# Shaping an antibody against an archaeal cupin

The starting design is an antibody Fv that sits mainly on a helical stretch of its target, a cupin type-2 domain-containing protein from unclassified Candidatus Bathyarchaeota. All structures and binding outcomes here are computed, and none has been measured.

Target: MDTEEMTMFEGVWGEMHVEYDIFKKRFDVTPLLKGLPNDRDPCPHWGIVLKGQVTMMVGGKKEIVKAGDAYYAPPGHSGIFEAGTELWEFSPNDKLKKSMEVMMRNMEAMSKKK

Starting design: VH: QVQLVQSGAEVKKPGASVKVSCKASGYTFHYRIIHWVRQAPGQGLEWMGETFLSFRLDTYNEKFKGKATMTRDTSTSTAYMELSSLRSEDTAVYYCTIGDDYDSSFDYWGQGTLVTVSS VL: DIVMTQTPLSLSVTPGQPASISCRSSQSLYDDFFGTSLEWYLQKPGQSPKLLIYKISKRYSGVPDRFSGSGSGTDFTLKISRVEAEDVGVYYCFQAQYDTATFGQGTKLEIK

Backbone model:
Amino acid sequence: MDTEEMTMFEGVWGEMHVEYDIFKKRFDVTPLLKGLPNDRDPCPHWGIVLKGQVTMMVGGKKEIVKAGDAYYAPPGHSGIFEAGTELWEFSPNDKLKKSMEVMMRNMEAMSKKK
Amino acid sequence: QVQLVQSGAEVKKPGASVKVSCKASGYTFHYRIIHWVRQAPGQGLEWMGETFLSFRLDTYNEKFKGKATMTRDTSTSTAYMELSSLRSEDTAVYYCTIGDDYDSSFDYWGQGTLVTVSS
Amino acid sequence: DIVMTQTPLSLSVTPGQPASISCRSSQSLYDDFFGTSLEWYLQKPGQSPKLLIYKISKRYSGVPDRFSGSGSGTDFTLKISRVEAEDVGVYYCFQAQYDTATFGQGTKLEIK
């Protein structure tokens, strides 16, 4: 996937989805989560930030994840990715599929508003 | 107003292939999980698998790996399920289904397609 | 794979009387954040299956309130408080909690 906001490279390792993300612009995923349980991402993620910074938001708390840090995004999270961020992220296939269906549908709906 | 309309009944000989179609109206398949469910004569429902367009996050029931191939054409809002190397045990009604909400699996069902495999 | 076991496999009920169908999963379907993806479907004679209940106990749009679902963990129940002639068919429980989804064997409901 390659958009104005980001580039994603992806694959499947057994039961895990693997992605490498390059964020071209600051990207807040929160608007895309509408319709998921509590309007937050129920899919857990494990990752490593190689460049830039991620703000992880869970239960009203924020955690800043910087280059060189590994992270765990538990169910019920959202995130903000700063411009220039590059990271690896690993997610269970079945849970990701359900979250991505809603997120991609929301993304498509937002891009069609005119 | 979502409708799933499947292709008509098929009669096939053992060893042949069949491709069942499922066309959506009032709904687009773009970024939708599409399921296939079968029901052999006089038997219960059996989940065959599901597809998701992006990331090749397809999941097949192990029983149907190598037997069934699920695909879609988003330009025509049509899903396909192909069965290969047909045997008499593959005689069944095949349903396509989709969900409309995160919380539920099979909100909309096609009318079913009877595939009969007879020698 | 998770096995879903329904009891009974067949029910014969006098109109106006209650009916109860049990469904047991081979593994717990409990999850704090995803909820429990336990659903009930009815297939009336000659028709495609239709969704009745999802997330254990939520009635799908248009489903009469005489249908209710309950349960947790591995044990789930569909109840019909007052069976009507239109309720005839086969009832299936279904789990989509994990990667591979499975149906129960079905419970045939008939009117005496």

Binder residues carry H: (heavy) or L: (light) and are numbered sequentially along each chain. Target residues have no prefix.

In CDR-H2, H:F52 rests on K97, M100 and E101, while H:F55 and H:L57 reach the strand residue H17. H:E50 forms a salt bridge with K97. From CDR-H3, H:Y102 lies against K98, V102 and nearby loops, and L:F34 in CDR-L1 covers P42 and K95.

Each mutant is made from, and compared with, the reference: the best design so far.

## 1. H:F52E

Problem: Is the target predicted to be bound less tightly after H:F52E?

Solution: Yes, far less tightly. The mutant has no reliable pose. Glutamate removes the ring lying on K97, M100 and E101, and probably places an unwelcome negative charge beside E101. The starting design remains the reference.

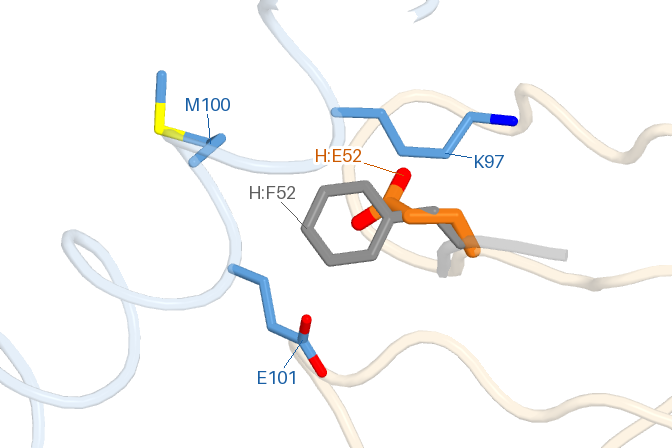
H:F52E beside K97, M100 and E101, with the old side chain gray, the new one orange and target residues blue. Dashes in these pictures mark polar contacts in a single prediction; the text follows the consensus of the predictions, so the two can differ.

## 2. H:F52W

Problem: Describe the change in predicted affinity resulting from H:F52W.

Solution: Predicted affinity rises. Tryptophan keeps phenylalanine's partners and also reaches M104, suggesting that a broader ring suits this methionine-rich surface. Elsewhere, H:R32 gains a salt bridge with E108 and H:R56 a backbone hydrogen bond to E10, although H:I33 loses some contact with the helix. This mutant becomes the reference.

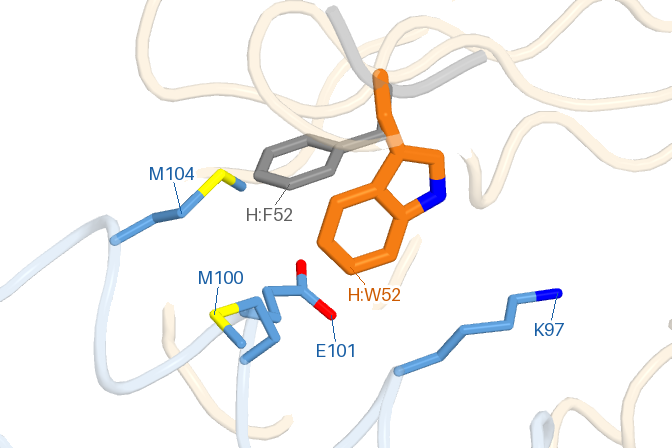
H:F52W with K97, M100, E101 and M104, the old binder overlaid on the new pose.

## 3. H:L57D/L:D31R

Problem: I'm curious whether H:L57D/L:D31R leaves the target bound more firmly in the model than the reference does.

Solution: No, much less firmly, and no dependable pose emerges. H:L57 lay against H17 and K97, and L:D31 formed a salt bridge with K95. Charging a nonpolar contact could hurt, as could facing lysine with arginine, but the effects cannot be separated. Neither substitution is kept.

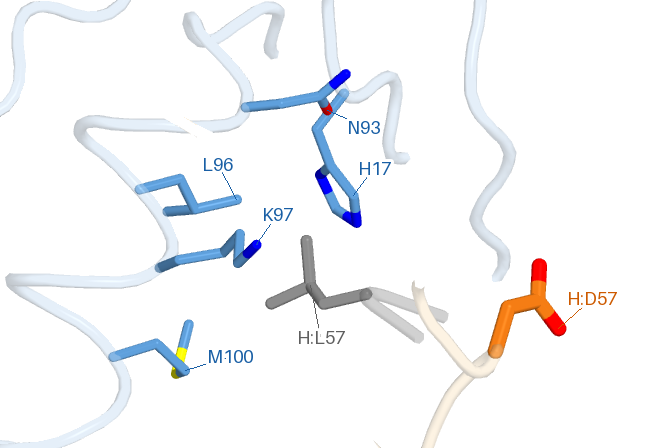
H:L57D near H17, N93 and K97, the mutant overlaid on the earlier pose.

## 4. L:D99S

Problem: What happens to predicted binding if we go with L:D99S?

Solution: It is roughly unchanged. In the reference, this CDR-L3 aspartate makes a salt bridge and a backbone hydrogen bond with K97. Serine keeps only the hydrogen bond, so the charge appears dispensable, perhaps because H:E50 can also pair with K97. The reference stays.

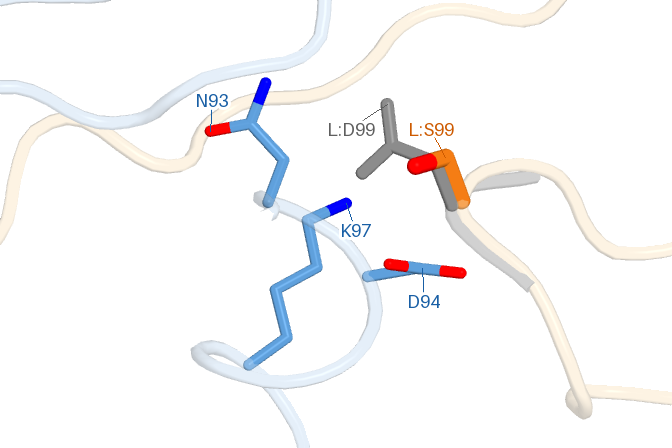
L:D99S beside N93, D94 and K97.

## 5. H:F55S

Problem: Categorise the predicted effect of H:F55S: affinity-enhancing, affinity-reducing or affinity-neutral.

Solution: Affinity-reducing. Phenylalanine nestles among M1, M8, M100 and M104, whereas serine makes no lasting contact, probably being too small and polar for these methionines. The pose shifts, and H:R32 loses its bridge to E108. H:F55 is retained.

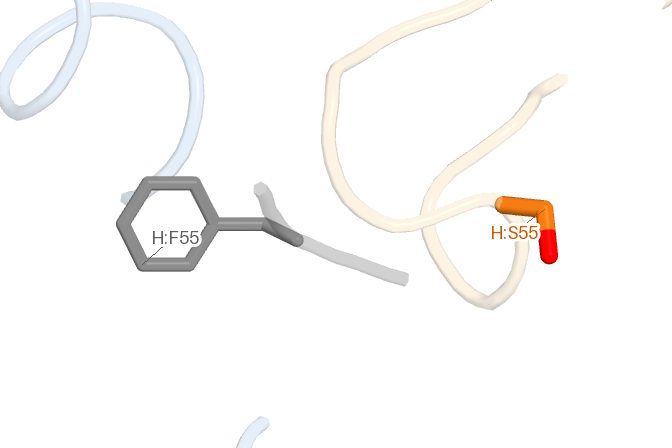
H:F55S, the old binder overlaid on the new pose, with no target residue close enough to draw.

## 6. H:L57S/L:F34Y

Problem: Will the modelled grip on the target be looser after H:L57S/L:F34Y?

Solution: Yes, looser. Serine trades leucine's packing on H17 and K97 for hydrogen bonding to E10, which H:R56 releases. Tyrosine keeps most of phenylalanine's contacts and adds hydrogen bonds to S99 and the backbone of C43 and K95. The new bonds may not repay the lost packing, though neither substitution can be blamed alone. Both are dropped.

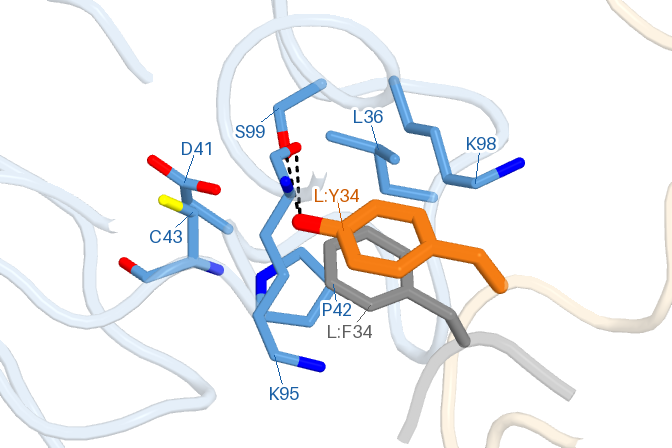
L:F34Y among P42, C43, K95, K98 and S99.

## 7. L:Q97R

Problem: Describe how predicted affinity responds to L:Q97R.

Solution: It falls steeply, and the binder finds no convincing pose. Glutamine only grazes D94 and K98, so lost contacts explain little. A longer, positive side chain may crowd or repel K98. The reference is unchanged.

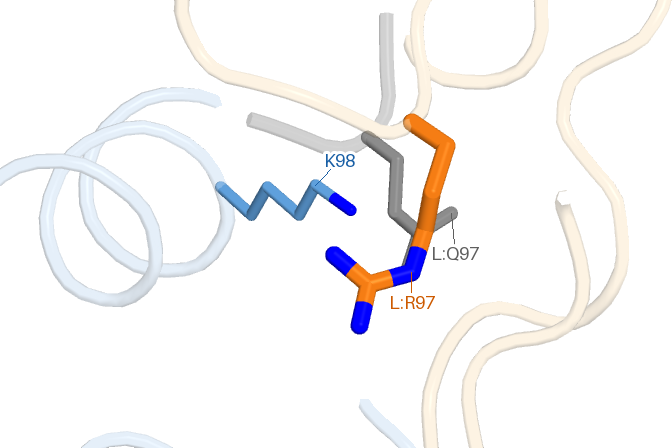
L:Q97R next to K98.

## 8. H:Y31H/H:S104G

Problem: I'd appreciate your insight: is the target expected to be held more firmly with H:Y31H/H:S104G?

Solution: No, less firmly. In CDR-H1, tyrosine rests on M107 and E108, but the smaller histidine reaches only E108. Glycine gives up serine's faint touch on E101, and H:D100 loses a backbone hydrogen bond to R105. Reduced packing or a looser CDR-H3 could be responsible. Neither substitution is carried forward.

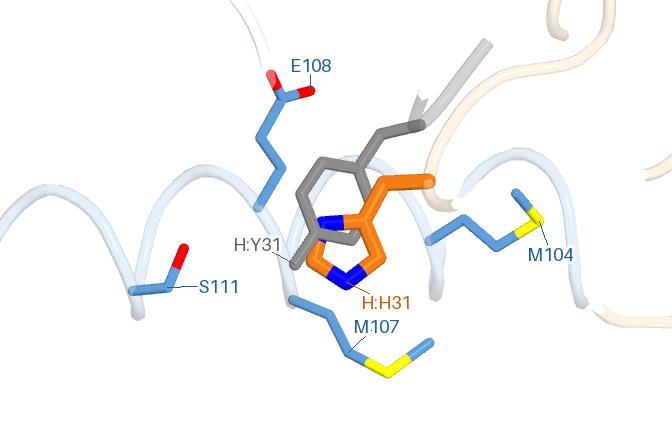
H:Y31H near M104, M107, E108 and S111.

## 9. H:W52Y/H:S54I

Problem: What happens to computed binding with H:W52Y/H:S54I?

Solution: It gets much weaker, with no trustworthy pose. Tyrosine replaces the broad ring on K97, M100, E101 and M104, and isoleucine adds bulk where serine merely brushed M1 and E10. Since phenylalanine supports a pose at H:52, a smaller ring seems an incomplete explanation. The hydroxyl or the isoleucine may fit badly. The reference stands.

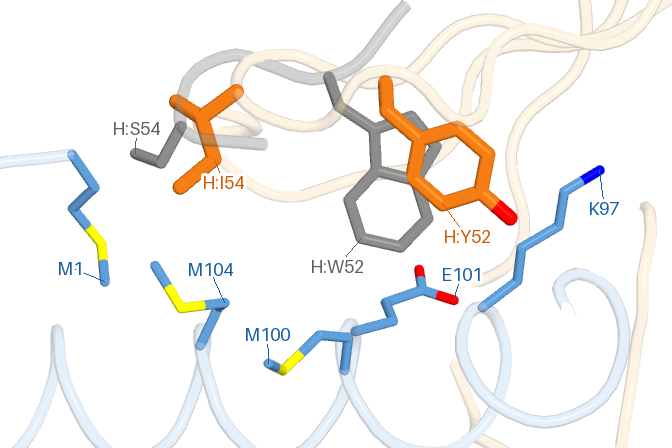
H:W52Y/H:S54I with M1, K97, M100, E101 and M104.

## 10. H:L57I

Problem: Categorise H:L57I as predicted to enhance, reduce or preserve affinity.

Solution: Strongly affinity-reducing. Leucine's packing on H17 and K97 gives way to an unresolved pose. Isoleucine is similarly hydrophobic but branches nearer the backbone, so shape may matter here. That would fit the serine-containing mutant keeping a pose, although the contacts do not explain so large a drop. H:L57 stays.

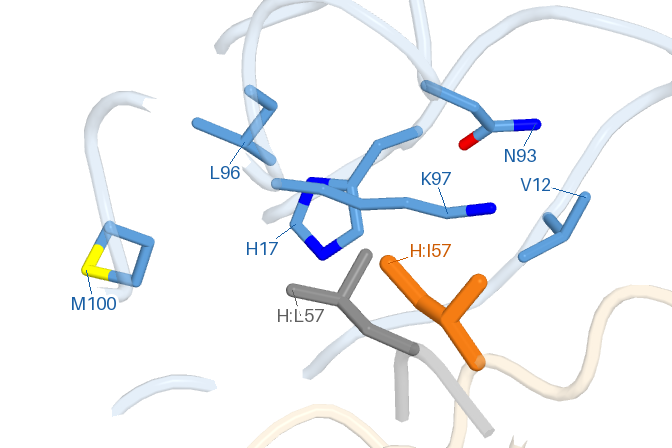
H:L57I near V12, H17, K97 and M100.

## 11. H:G99L

Problem: Is the target predicted to be bound less tightly after H:G99L?

Solution: No, more tightly. Neither glycine nor leucine steadily touches the target, so the effect is presumably indirect, perhaps a firmer base for CDR-H3. H:D101 gains a backbone hydrogen bond to E101, but both it and H:D100 now sit near that like charge, and L:D31 loses its bridge to K95. These mixed changes do not account for the gain. This mutant is the new reference.

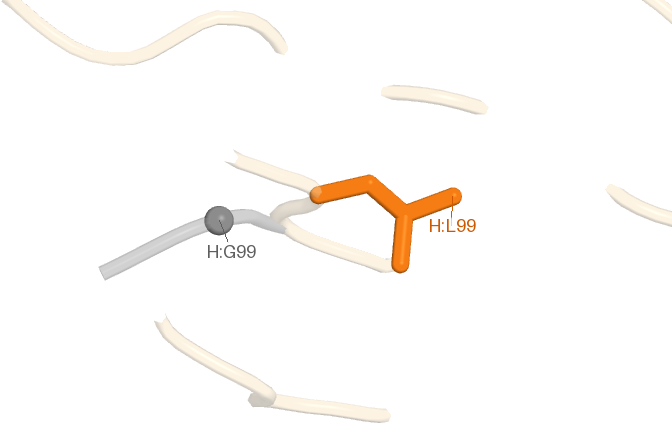
H:G99L, with no target residue near enough to draw.

## 12. H:D101L/L:S37F

Problem: Describe the change in predicted affinity resulting from H:D101L/L:S37F.

Solution: Predicted affinity rises. Leucine keeps the backbone hydrogen bond to E101 and replaces a like-charge encounter with packing. Phenylalanine exchanges serine's hydrogen bond to K98 for packing against that lysine, while L:Y98 gains a backbone hydrogen bond to it. Charged side chains have nonpolar stems, which plausibly suit both newcomers, though their separate contributions are unknown. Both join the reference.

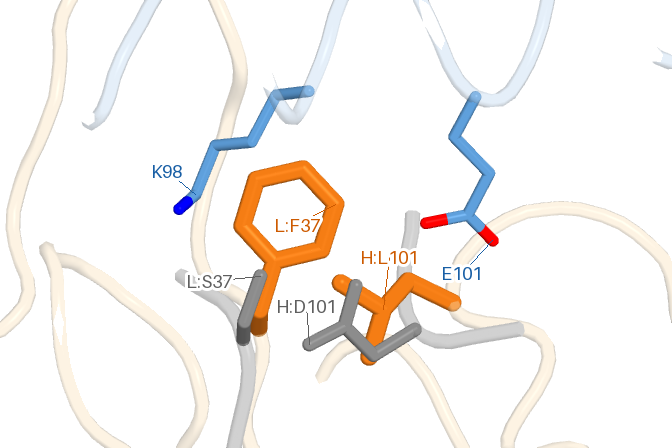
H:D101L/L:S37F with K98 and E101.

## 13. H:R32H/H:W52R

Problem: I'm curious whether H:R32H/H:W52R gives a firmer predicted hold than the reference.

Solution: No, a far weaker one, without a credible pose. H:R32 lay along R105 and bridged to E108, and H:W52 covered K97, M100 and M104. Histidine is shorter and mostly neutral, while the new arginine brings positive charge toward K97, so either could hurt. Both are discarded.

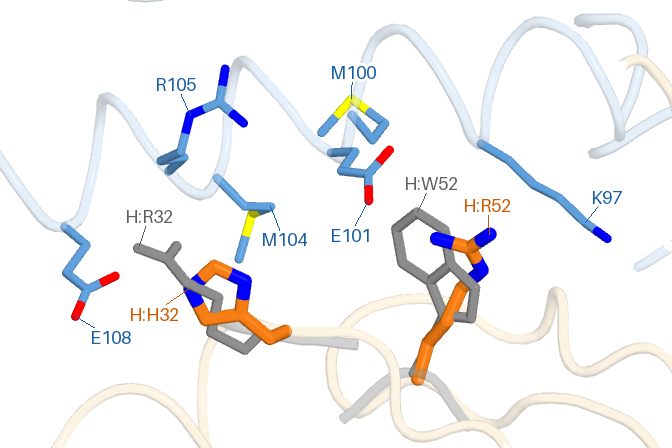
H:R32H/H:W52R with K97, M100, M104, R105 and E108.

## 14. H:F55H

Problem: What happens to predicted binding if we go with H:F55H?

Solution: It gets far weaker. Histidine holds none of phenylalanine's contacts with M1, M8, M100 and M104. H:S54 gains a hydrogen bond to E10, but H:R56 loses its own, and H:L57 leaves H17. Together with the serine result, this suggests the site needs hydrophobic bulk that a polar ring cannot supply. The reference keeps H:F55.

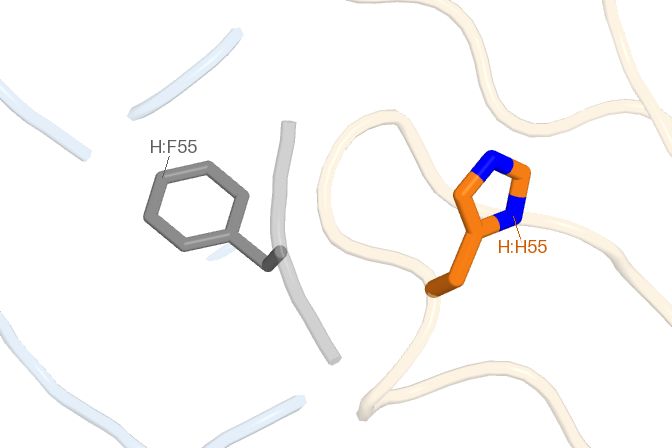
H:F55H, the old binder overlaid on the new pose, with no target residue within drawing range.

## 15. H:R32H

Problem: Categorise the expected effect of H:R32H alone: affinity-enhancing, affinity-reducing or affinity-neutral.

Solution: Affinity-reducing. Histidine only skims E108, losing the salt bridge and the packing on R105, so arginine's reach and charge both seem useful. The drop is milder than in mutant 13, implying that H:W52R did further harm there. H:R32 is kept.

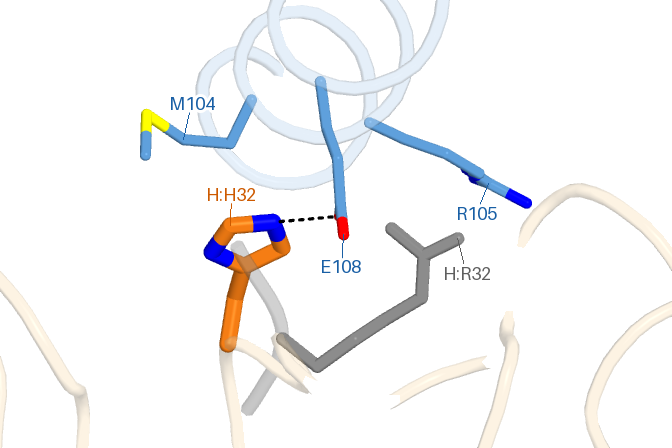
H:R32H near M104, R105 and E108.

## What the target wants from a binder

The best design is mutant 12, which carries H:F52W/H:G99L/H:D101L/L:S37F. It is predicted to bind far better than the starting design, with moderate confidence in the interface.

Final design: VH: QVQLVQSGAEVKKPGASVKVSCKASGYTFHYRIIHWVRQAPGQGLEWMGETWLSFRLDTYNEKFKGKATMTRDTSTSTAYMELSSLRSEDTAVYYCTILDLYDSSFDYWGQGTLVTVSS VL: DIVMTQTPLSLSVTPGQPASISCRSSQSLYDDFFGTFLEWYLQKPGQSPKLLIYKISKRYSGVPDRFSGSGSGTDFTLKISRVEAEDVGVYYCFQAQYDTATFGQGTKLEIK

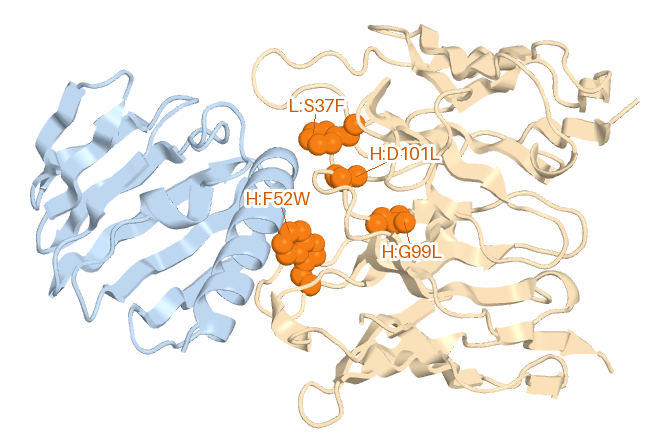
The final complex, with the target pale blue, the binder pale orange and side chains that differ from the start as orange spheres.

The predictions favor a hydrophobic CDR-H2 over the methionine patch: tryptophan at H:52, phenylalanine at H:55 and, beside H17 and K97, leucine at H:57. They also favor arginine at H:32 to reach E108, leucine at H:99 for a probably indirect benefit, and the pairing of H:L101 with L:F37 against E101 and K98. H:Y31 and L:F34 add aromatic packing, though each was changed only alongside another residue. The charge at L:99 appears optional.

The predictions argue against charge at H:52, polar residues at H:55, isoleucine at H:57 and arginine at L:97 near K98. Despite its many charged residues, this site seems to reward well-fitted nonpolar packing, supported by a well-placed salt bridge.